# Exploring a minibinder for ribosomal RNA small subunit methyltransferase D

The target is ribosomal RNA small subunit methyltransferase D from Gammaproteobacteria.

Target sequence: MGQLRIIAGQWRGRKLPVADLPGLRPSADRIRETLFNWLAPDIVGARCLDLFAGTGALGLEALSRGAAHCQFVEHQGPAADLLRQALITLNAGSLGEIHLEDAGKFLARGKQDPFDLVFLDPPFASNLLDAALTQLTDSPLLSPNALIYLEYAPTQSPCIPAHWQQYRSKKSAGVVYELYRKETP

Starting binder sequence: MLEDFEAAQRAIYERYGPDSEEAKRRMARLVRNFGEKFEKYGGDEEKLRAALRKVSERWRNALAQ

Backbone model:
Amino acid sequence: MGQLRIIAGQWRGRKLPVADLPGLRPSADRIRETLFNWLAPDIVGARCLDLFAGTGALGLEALSRGAAHCQFVEHQGPAADLLRQALITLNAGSLGEIHLEDAGKFLARGKQDPFDLVFLDPPFASNLLDAALTQLTDSPLLSPNALIYLEYAPTQSPCIPAHWQQYRSKKSAGVVYELYRKETP
Amino acid sequence: MLEDFEAAQRAIYERYGPDSEEAKRRMARLVRNFGEKFEKYGGDEEKLRAALRKVSERWRNALAQ
């Protein structure tokens, strides 16, 4: 069983067990450091969605750094169970909610307050990223000026909505990671 | 309840200055964070007071970093 390390914030240095399942890997520490440096002006008090939660690395880091709330969506039972235990260990049950379900079904229900930050880190070599982008393009689930984070392989060409503005982009070690801002209407 | 809001407000203003665009954005979000607790716990004064205190503490702690 692997470990997830929280990098900064109130849980800085905490190590949490994660499932060792195929395709279930936390983002590299360096990528998360870069992302959350980009997010520093926008993280405190934010409502976050970790749509392909996996280990919960992105959502847990956001909560550690002062996000108000995070919804975690994960379709694999063992991964969801470990994430629930992580929230218990961190005494964070009031800050996070876990949905054991398909990302597409979660987005279609639409019964959530708008999110300020959305993390899209689905398995590479799948159509899940483009499907999520399509469902989110004009969704009421995105607050005004929401930030949307994408991780994808350099060989992919994600269909980014034309009215989202690229805010940050970096490529490292076979991963492209980007942050987009939804335009205000 | 007012005391908790003002403590978080002071933390925002100490970090960014009361007239900055950064402070304005964060003040709007703080107001929303409090409003969400009123919606959720408005029928239970003790739970509401506890929730608002926690919101204020998280803001103050995060901004002290």

Every structure and binding change described here is a computational prediction, not an experimental observation.

## Helices 2 and 3 at the target's Gly45 loop

Problem: Is the binder mutant combining arginine 29 to phenylalanine, asparagine 33 to tyrosine and tryptophan 59 to valine predicted to bind less well than its parent, the best design so far?

Solution: Yes, far less well. In the parent, Arg29 and Asn33 on helix 2 hydrogen-bond to the backbone of the target's Asp42–Gly45 stretch, while Trp59 on helix 3 covers target Val44 and Gly45. The mutant has no reliable placement, so the starting design remains the parent.

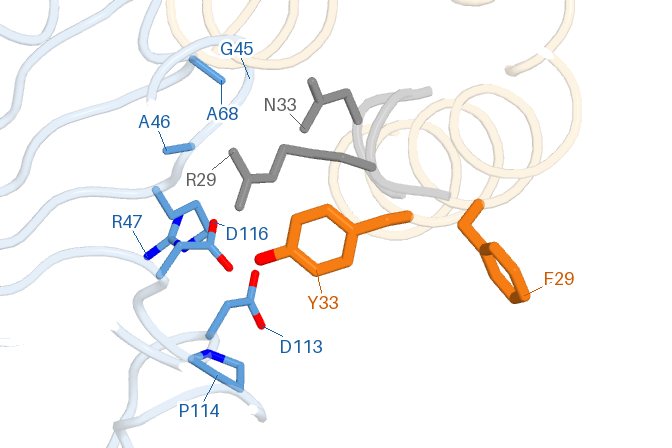
Arginine 29 to phenylalanine and asparagine 33 to tyrosine near target Gly45 and Asp116, with old side chains gray, new ones orange and target residues blue. Throughout, dashed lines are the polar contacts of just the one model drawn; some don't hold up in repeat predictions, and the text doesn't count them.

Problem: Is predicted binding preserved with asparagine 33 to histidine?

Solution: No, it is reduced. Asn33 lies against target Gly45 and bonds to its backbone. The mutant's position is uncertain, but a ring may reproduce the small amide's fit poorly.

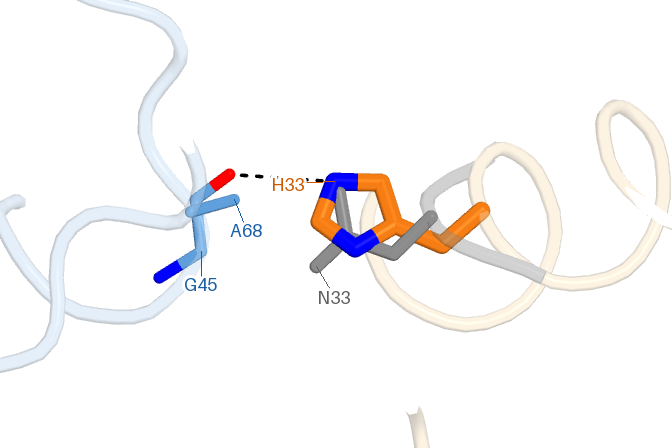
Asparagine 33 to histidine beside target Gly45 and Ala68.

Problem: Is the binder improved by arginine 26 to leucine, arginine 29 to tyrosine and asparagine 33 to tyrosine?

Solution: It appears not; predicted binding worsens sharply. Arg26 bonds to the backbone of target Pro41, so three backbone-binding side chains go at once, and no dependable binding mode emerges.

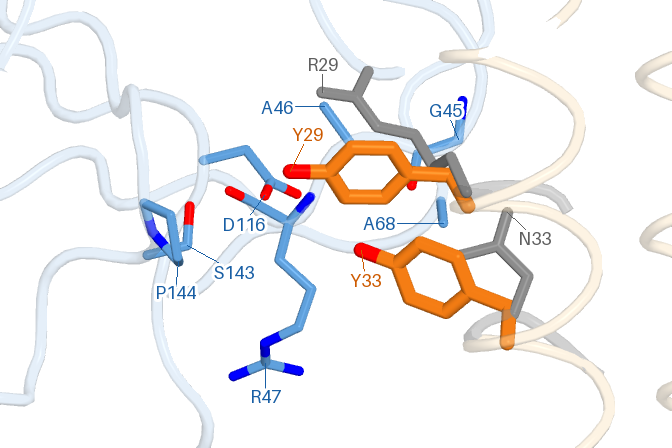
Arginine 29 and asparagine 33 to tyrosine near target Gly45, Ala68 and Asp116.

Problem: What's the verdict on arginine 29 to histidine, asparagine 33 to tyrosine and glutamate 36 to tyrosine?

Solution: Unfavourable, with much weaker predicted binding. Removing the binder's Glu36 should ease repulsion from target Asp113, but losing Arg29 and Asn33 probably costs more. The complex is left poorly defined.

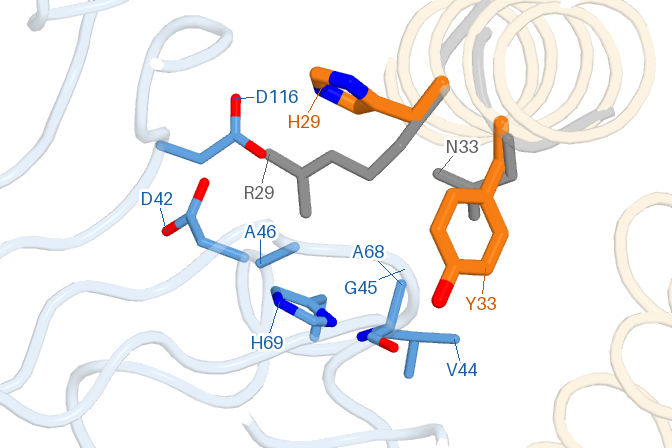
Arginine 29 to histidine and asparagine 33 to tyrosine near target Asp42, Val44 and Gly45.

Problem: With asparagine 33 to glutamine, phenylalanine 38 to methionine and tryptophan 59 to phenylalanine, is the mutant a stronger or weaker binder?

Solution: A far weaker one in the prediction, with no settled position. Glutamine lengthens the amide side chain facing target Gly45, and phenylalanine offers target Val44 a smaller ring. The binder's Phe38 has no lasting target contact but could matter to the fold.

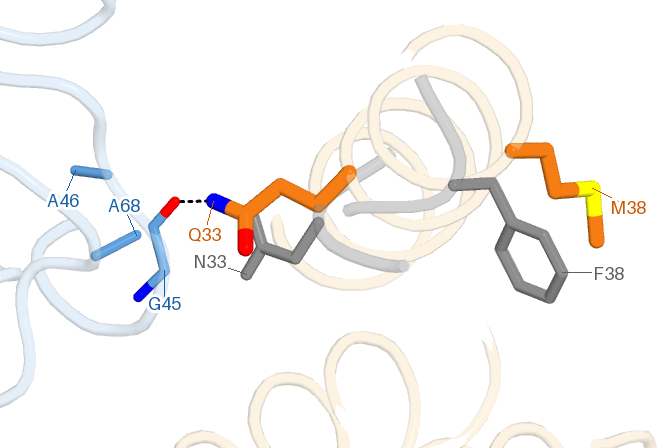
Asparagine 33 to glutamine and phenylalanine 38 to methionine, with target Gly45, Ala46 and Ala68.

## Helix 2 and the surrounding aspartates

Problem: Suppose arginine 32 to glutamate, asparagine 33 to aspartate and glutamate 36 to aspartate were introduced. What would happen to binding?

Solution: It is predicted to weaken greatly. Arg32 bonds to the target's Gly45 backbone and forms a salt bridge with its Asp116. The mutant cannot be placed reliably, plausibly because three carboxylates now face an acidic surface.

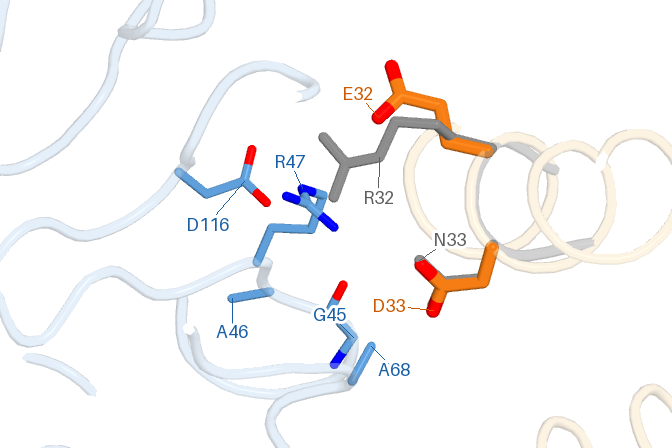
Arginine 32 to glutamate and asparagine 33 to aspartate near target Gly45 and Asp116.

Problem: Does combining arginine 26 to tryptophan, arginine 29 to tryptophan and glutamate 36 to tyrosine give a poorer binder than the parent?

Solution: Yes, a much poorer one, as modelled. The two arginines bond to the backbone of target Pro41, Asp42 and Val44, which rigid rings may struggle to reach. No clear arrangement takes their place.

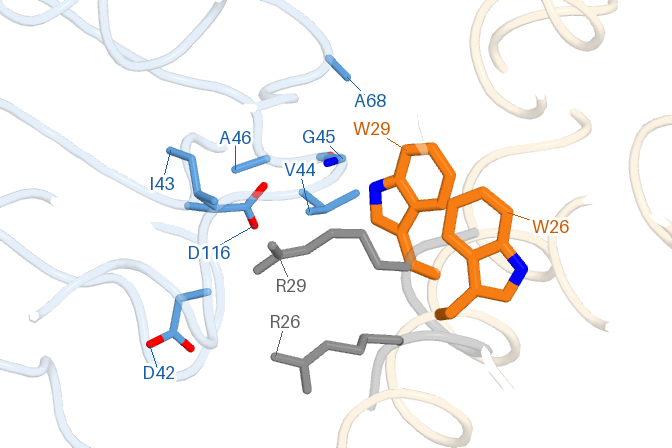
Arginines 26 and 29 to tryptophan near target Asp42, Val44 and Gly45.

Problem: Is binding preserved with arginine 29 to phenylalanine alone?

Solution: No, predicted binding falls. The binder shifts, and Phe29 rests on target Gly45 and Ala68. Its ring cannot donate Arg29's hydrogen bonds to target Asp42 and Val44, suggesting that those bonds help position the helix.

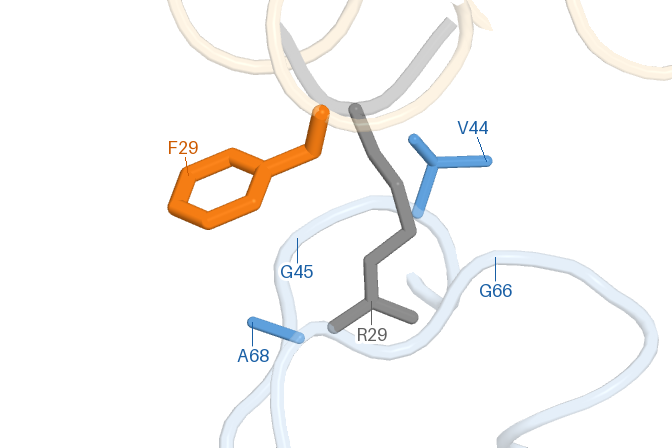
Arginine 29 to phenylalanine near target Val44, Gly45 and Ala68.

Problem: Do arginine 29 to serine, arginine 32 to isoleucine and alanine 62 to methionine improve the binder?

Solution: Apparently not; computed binding is far worse, with an uncertain pose. Both arginines beside target Asp116 are gone. Methionine might also crowd target Val44, which the binder's small Ala62 touches from helix 3.

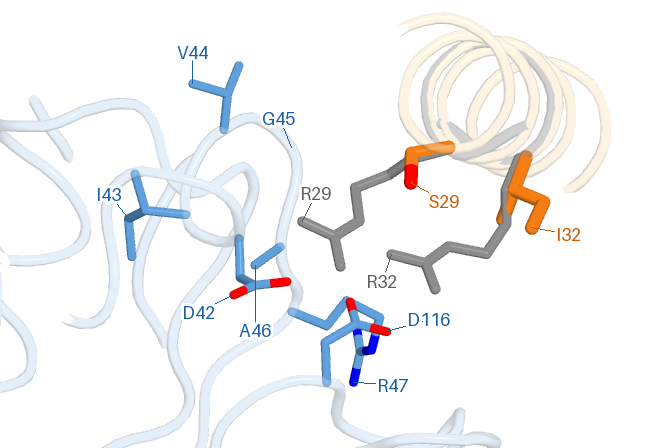
Arginine 29 to serine and arginine 32 to isoleucine near target Gly45 and Asp116.

Problem: What's the verdict on arginine 29 to tyrosine, arginine 32 to histidine and alanine 62 to tryptophan?

Solution: Unfavourable, as predicted binding weakens. The binder sits differently, with Tyr29 against target Arg47 and Ala68, while neither His32 nor Trp62 keeps a contact. The new packing seems a poor trade for the arginines' bonds.

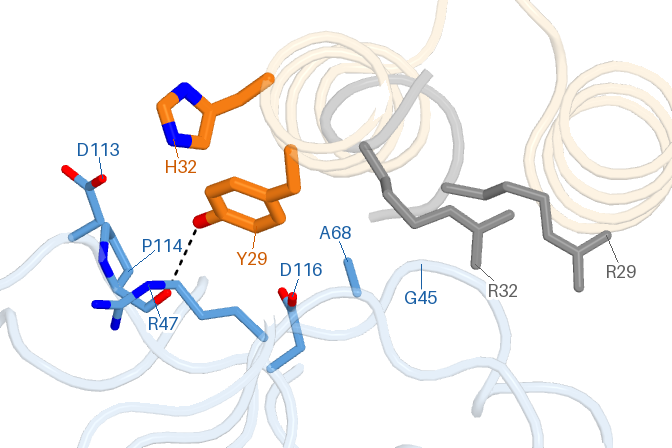
Arginine 29 to tyrosine and arginine 32 to histidine near target Arg47, Ala68 and Asp116.

Problem: Do arginine 29 to leucine, arginine 32 to asparagine and tryptophan 59 to tyrosine make a stronger or weaker binder?

Solution: A much weaker one, by prediction. Leucine cannot bond to the target's backbone, asparagine cannot form the salt bridge to target Asp116, and tyrosine offers less surface. With the complex ill defined, their separate effects are unknown.

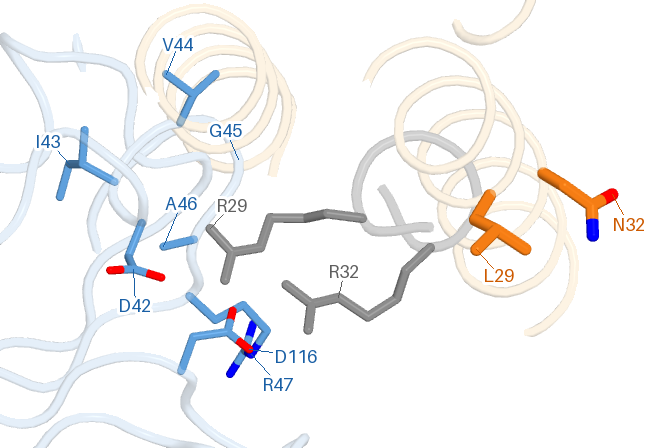
Arginine 29 to leucine and arginine 32 to asparagine near target Val44, Gly45 and Asp116.

## The Pro41 side and the rim of the site

Problem: Suppose the binder received arginine 26 to isoleucine, arginine 32 to histidine and asparagine 33 to tyrosine. How would binding respond?

Solution: It would likely improve, and this mutant becomes the parent. Position 26 trades target Pro41 for Val44, Tyr33 meets target Ala68 instead of Gly45, and His32 loses contact. Elsewhere, the binder's Tyr16 on helix 1 now bonds to the target's Ala40 backbone and lies against its Pro41, and the binder's Arg25 pairs with target Asp42.

These gains may outweigh the lost bonds, though no single replacement can be credited. Unlike the earlier Tyr33 mutants, this one keeps Arg29.

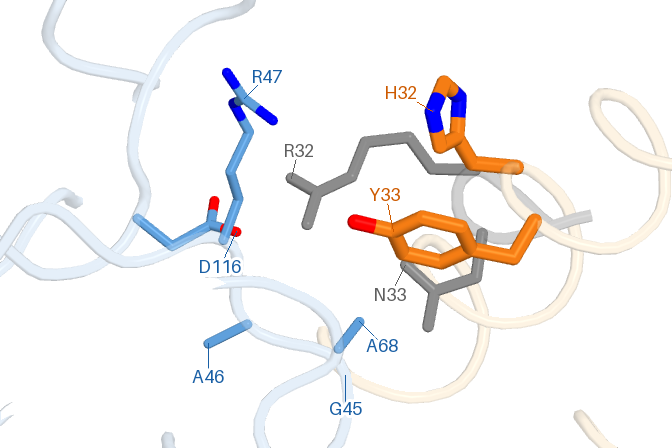
Asparagine 33 to tyrosine and arginine 32 to histidine near target Gly45, Ala68 and Asp116.

Problem: Does the glutamate 21 to proline mutant bind less well than this parent?

Solution: No, it is predicted to bind better, and Pro21 is carried forward. Neither residue keeps contact with the target, so contacts do not explain the gain. Proline may steady the start of helix 2.

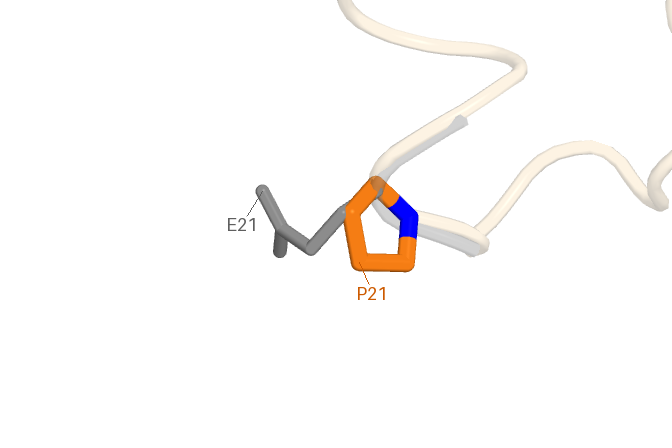
Glutamate 21 to proline, with no target residue close enough to show.

Problem: Is binding preserved with tyrosine 16 to glutamine, glutamate 22 to lysine and arginine 58 to histidine?

Solution: No, predicted binding drops steeply, and the placement becomes unreliable. The parent's Tyr16 and Glu22 both touch target Pro41. On helix 3, its Arg58 bonds to target Gln10 and the backbone of target Leu63 and Ala67, a span probably beyond histidine.

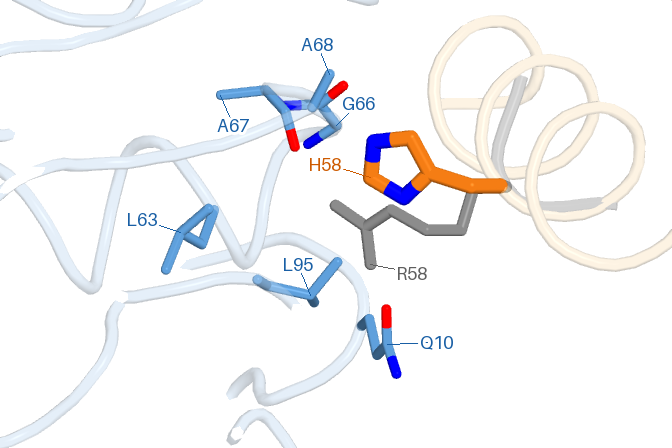
Arginine 58 to histidine near target Gln10, Leu63, Ala67 and Leu95.

Problem: Is the binder improved by arginine 29 to glutamine, glutamate 36 to histidine and glutamine 65 to leucine?

Solution: It appears not; modelled binding is far weaker, without a well-defined pose. In this parent, Glu36 makes no regular contact and the terminal Gln65 only grazes target Gly9. The likeliest cause is losing Arg29, with its backbone bonds and its salt bridge to target Asp116.

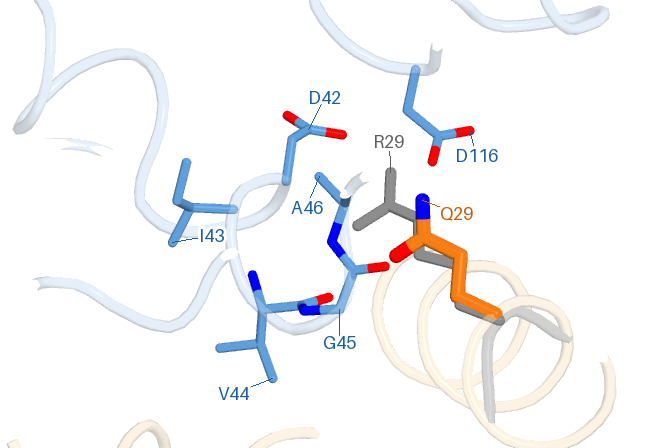
Arginine 29 to glutamine near target Asp42, Val44 and Asp116.

## The binder's face over Val44 and Gly45

Problem: What's the verdict on isoleucine 26 to alanine, histidine 32 to arginine and tyrosine 33 to asparagine?

Solution: Favourable: predicted binding improves greatly, giving a new parent. Arg32 and Asn33 regain their bonds to the target's Gly45 backbone, and Arg32 again pairs with target Asp116. Ala26 leaves target Val44 and makes no contact.

The binder's Arg29 moves off target Asp116, switches a backbone bond from target Asp42 to Pro41, and rests against Asp42, while its Arg25 reaches target Arg181. Alanine may leave room for this rearrangement, though its effect is not isolated.

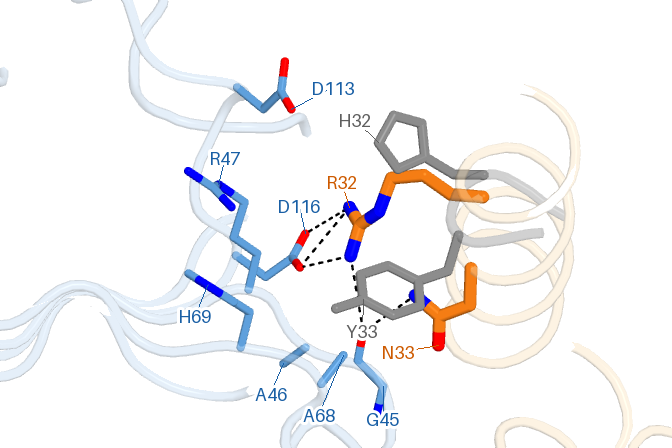
Tyrosine 33 to asparagine and histidine 32 to arginine near target Gly45 and Asp116.

Problem: With alanine 26 to leucine, valine 55 to isoleucine and tryptophan 59 to tyrosine, is the mutant stronger or weaker than the parent?

Solution: Weaker, according to the prediction, so the parent stays. Tyr59 still covers target Val44 and Gly45, and position 55 remains out of contact. Leu26 touches target Pro41, but the binder's Tyr16 loses its bond to target Ala40, and its Arg29 swings back toward target Asp116. Crowding by leucine is one possible cause.

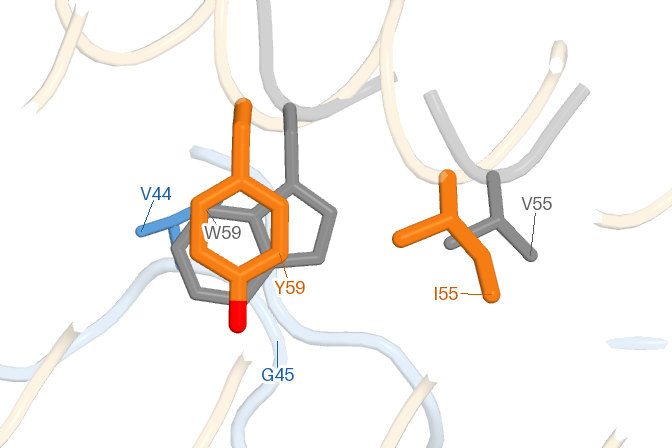
Tryptophan 59 to tyrosine and valine 55 to isoleucine, with target Val44 and Gly45.

## What the target wants

The best design overall differs from the start only by glutamate 21 to proline and arginine 26 to alanine. It is predicted to bind far better, through a confidently modelled interface.

Final sequence: MLEDFEAAQRAIYERYGPDSPEAKRAMARLVRNFGEKFEKYGGDEEKLRAALRKVSERWRNALAQ

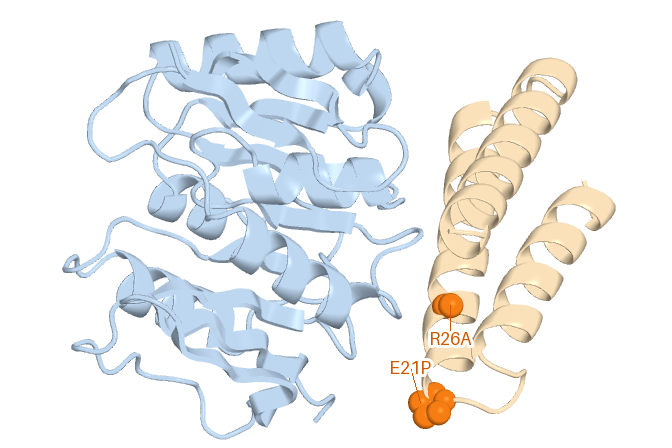
The final complex, with the target pale blue, the binder pale orange and the changed side chains as orange spheres.

The predictions favour hydrogen-bond donors along the target's exposed Ala40–Gly45 backbone. The binder's Arg29 is central, bonding to target Pro41 and Val44 and pairing with Asp42; every mutant lacking it fares worse. Arg32 and the compact Asn33 hold target Gly45, and Tyr16 holds target Ala40. Positive charges on the binder's Arg25 and Arg32 meet target Asp42 and Asp116, respectively.

On helix 3, the predictions favour keeping Arg58 for the backbone of target Leu63 and Ala67, and the binder's nonpolar Trp59, Ala62 and Leu63 around target Val44, though none is tested alone. They also favour proline at binder position 21 and, in this combination, a small side chain at 26. They argue against replacing Arg29, adding acids at 32 and 33, and trading backbone hydrogen bonds for aromatic bulk.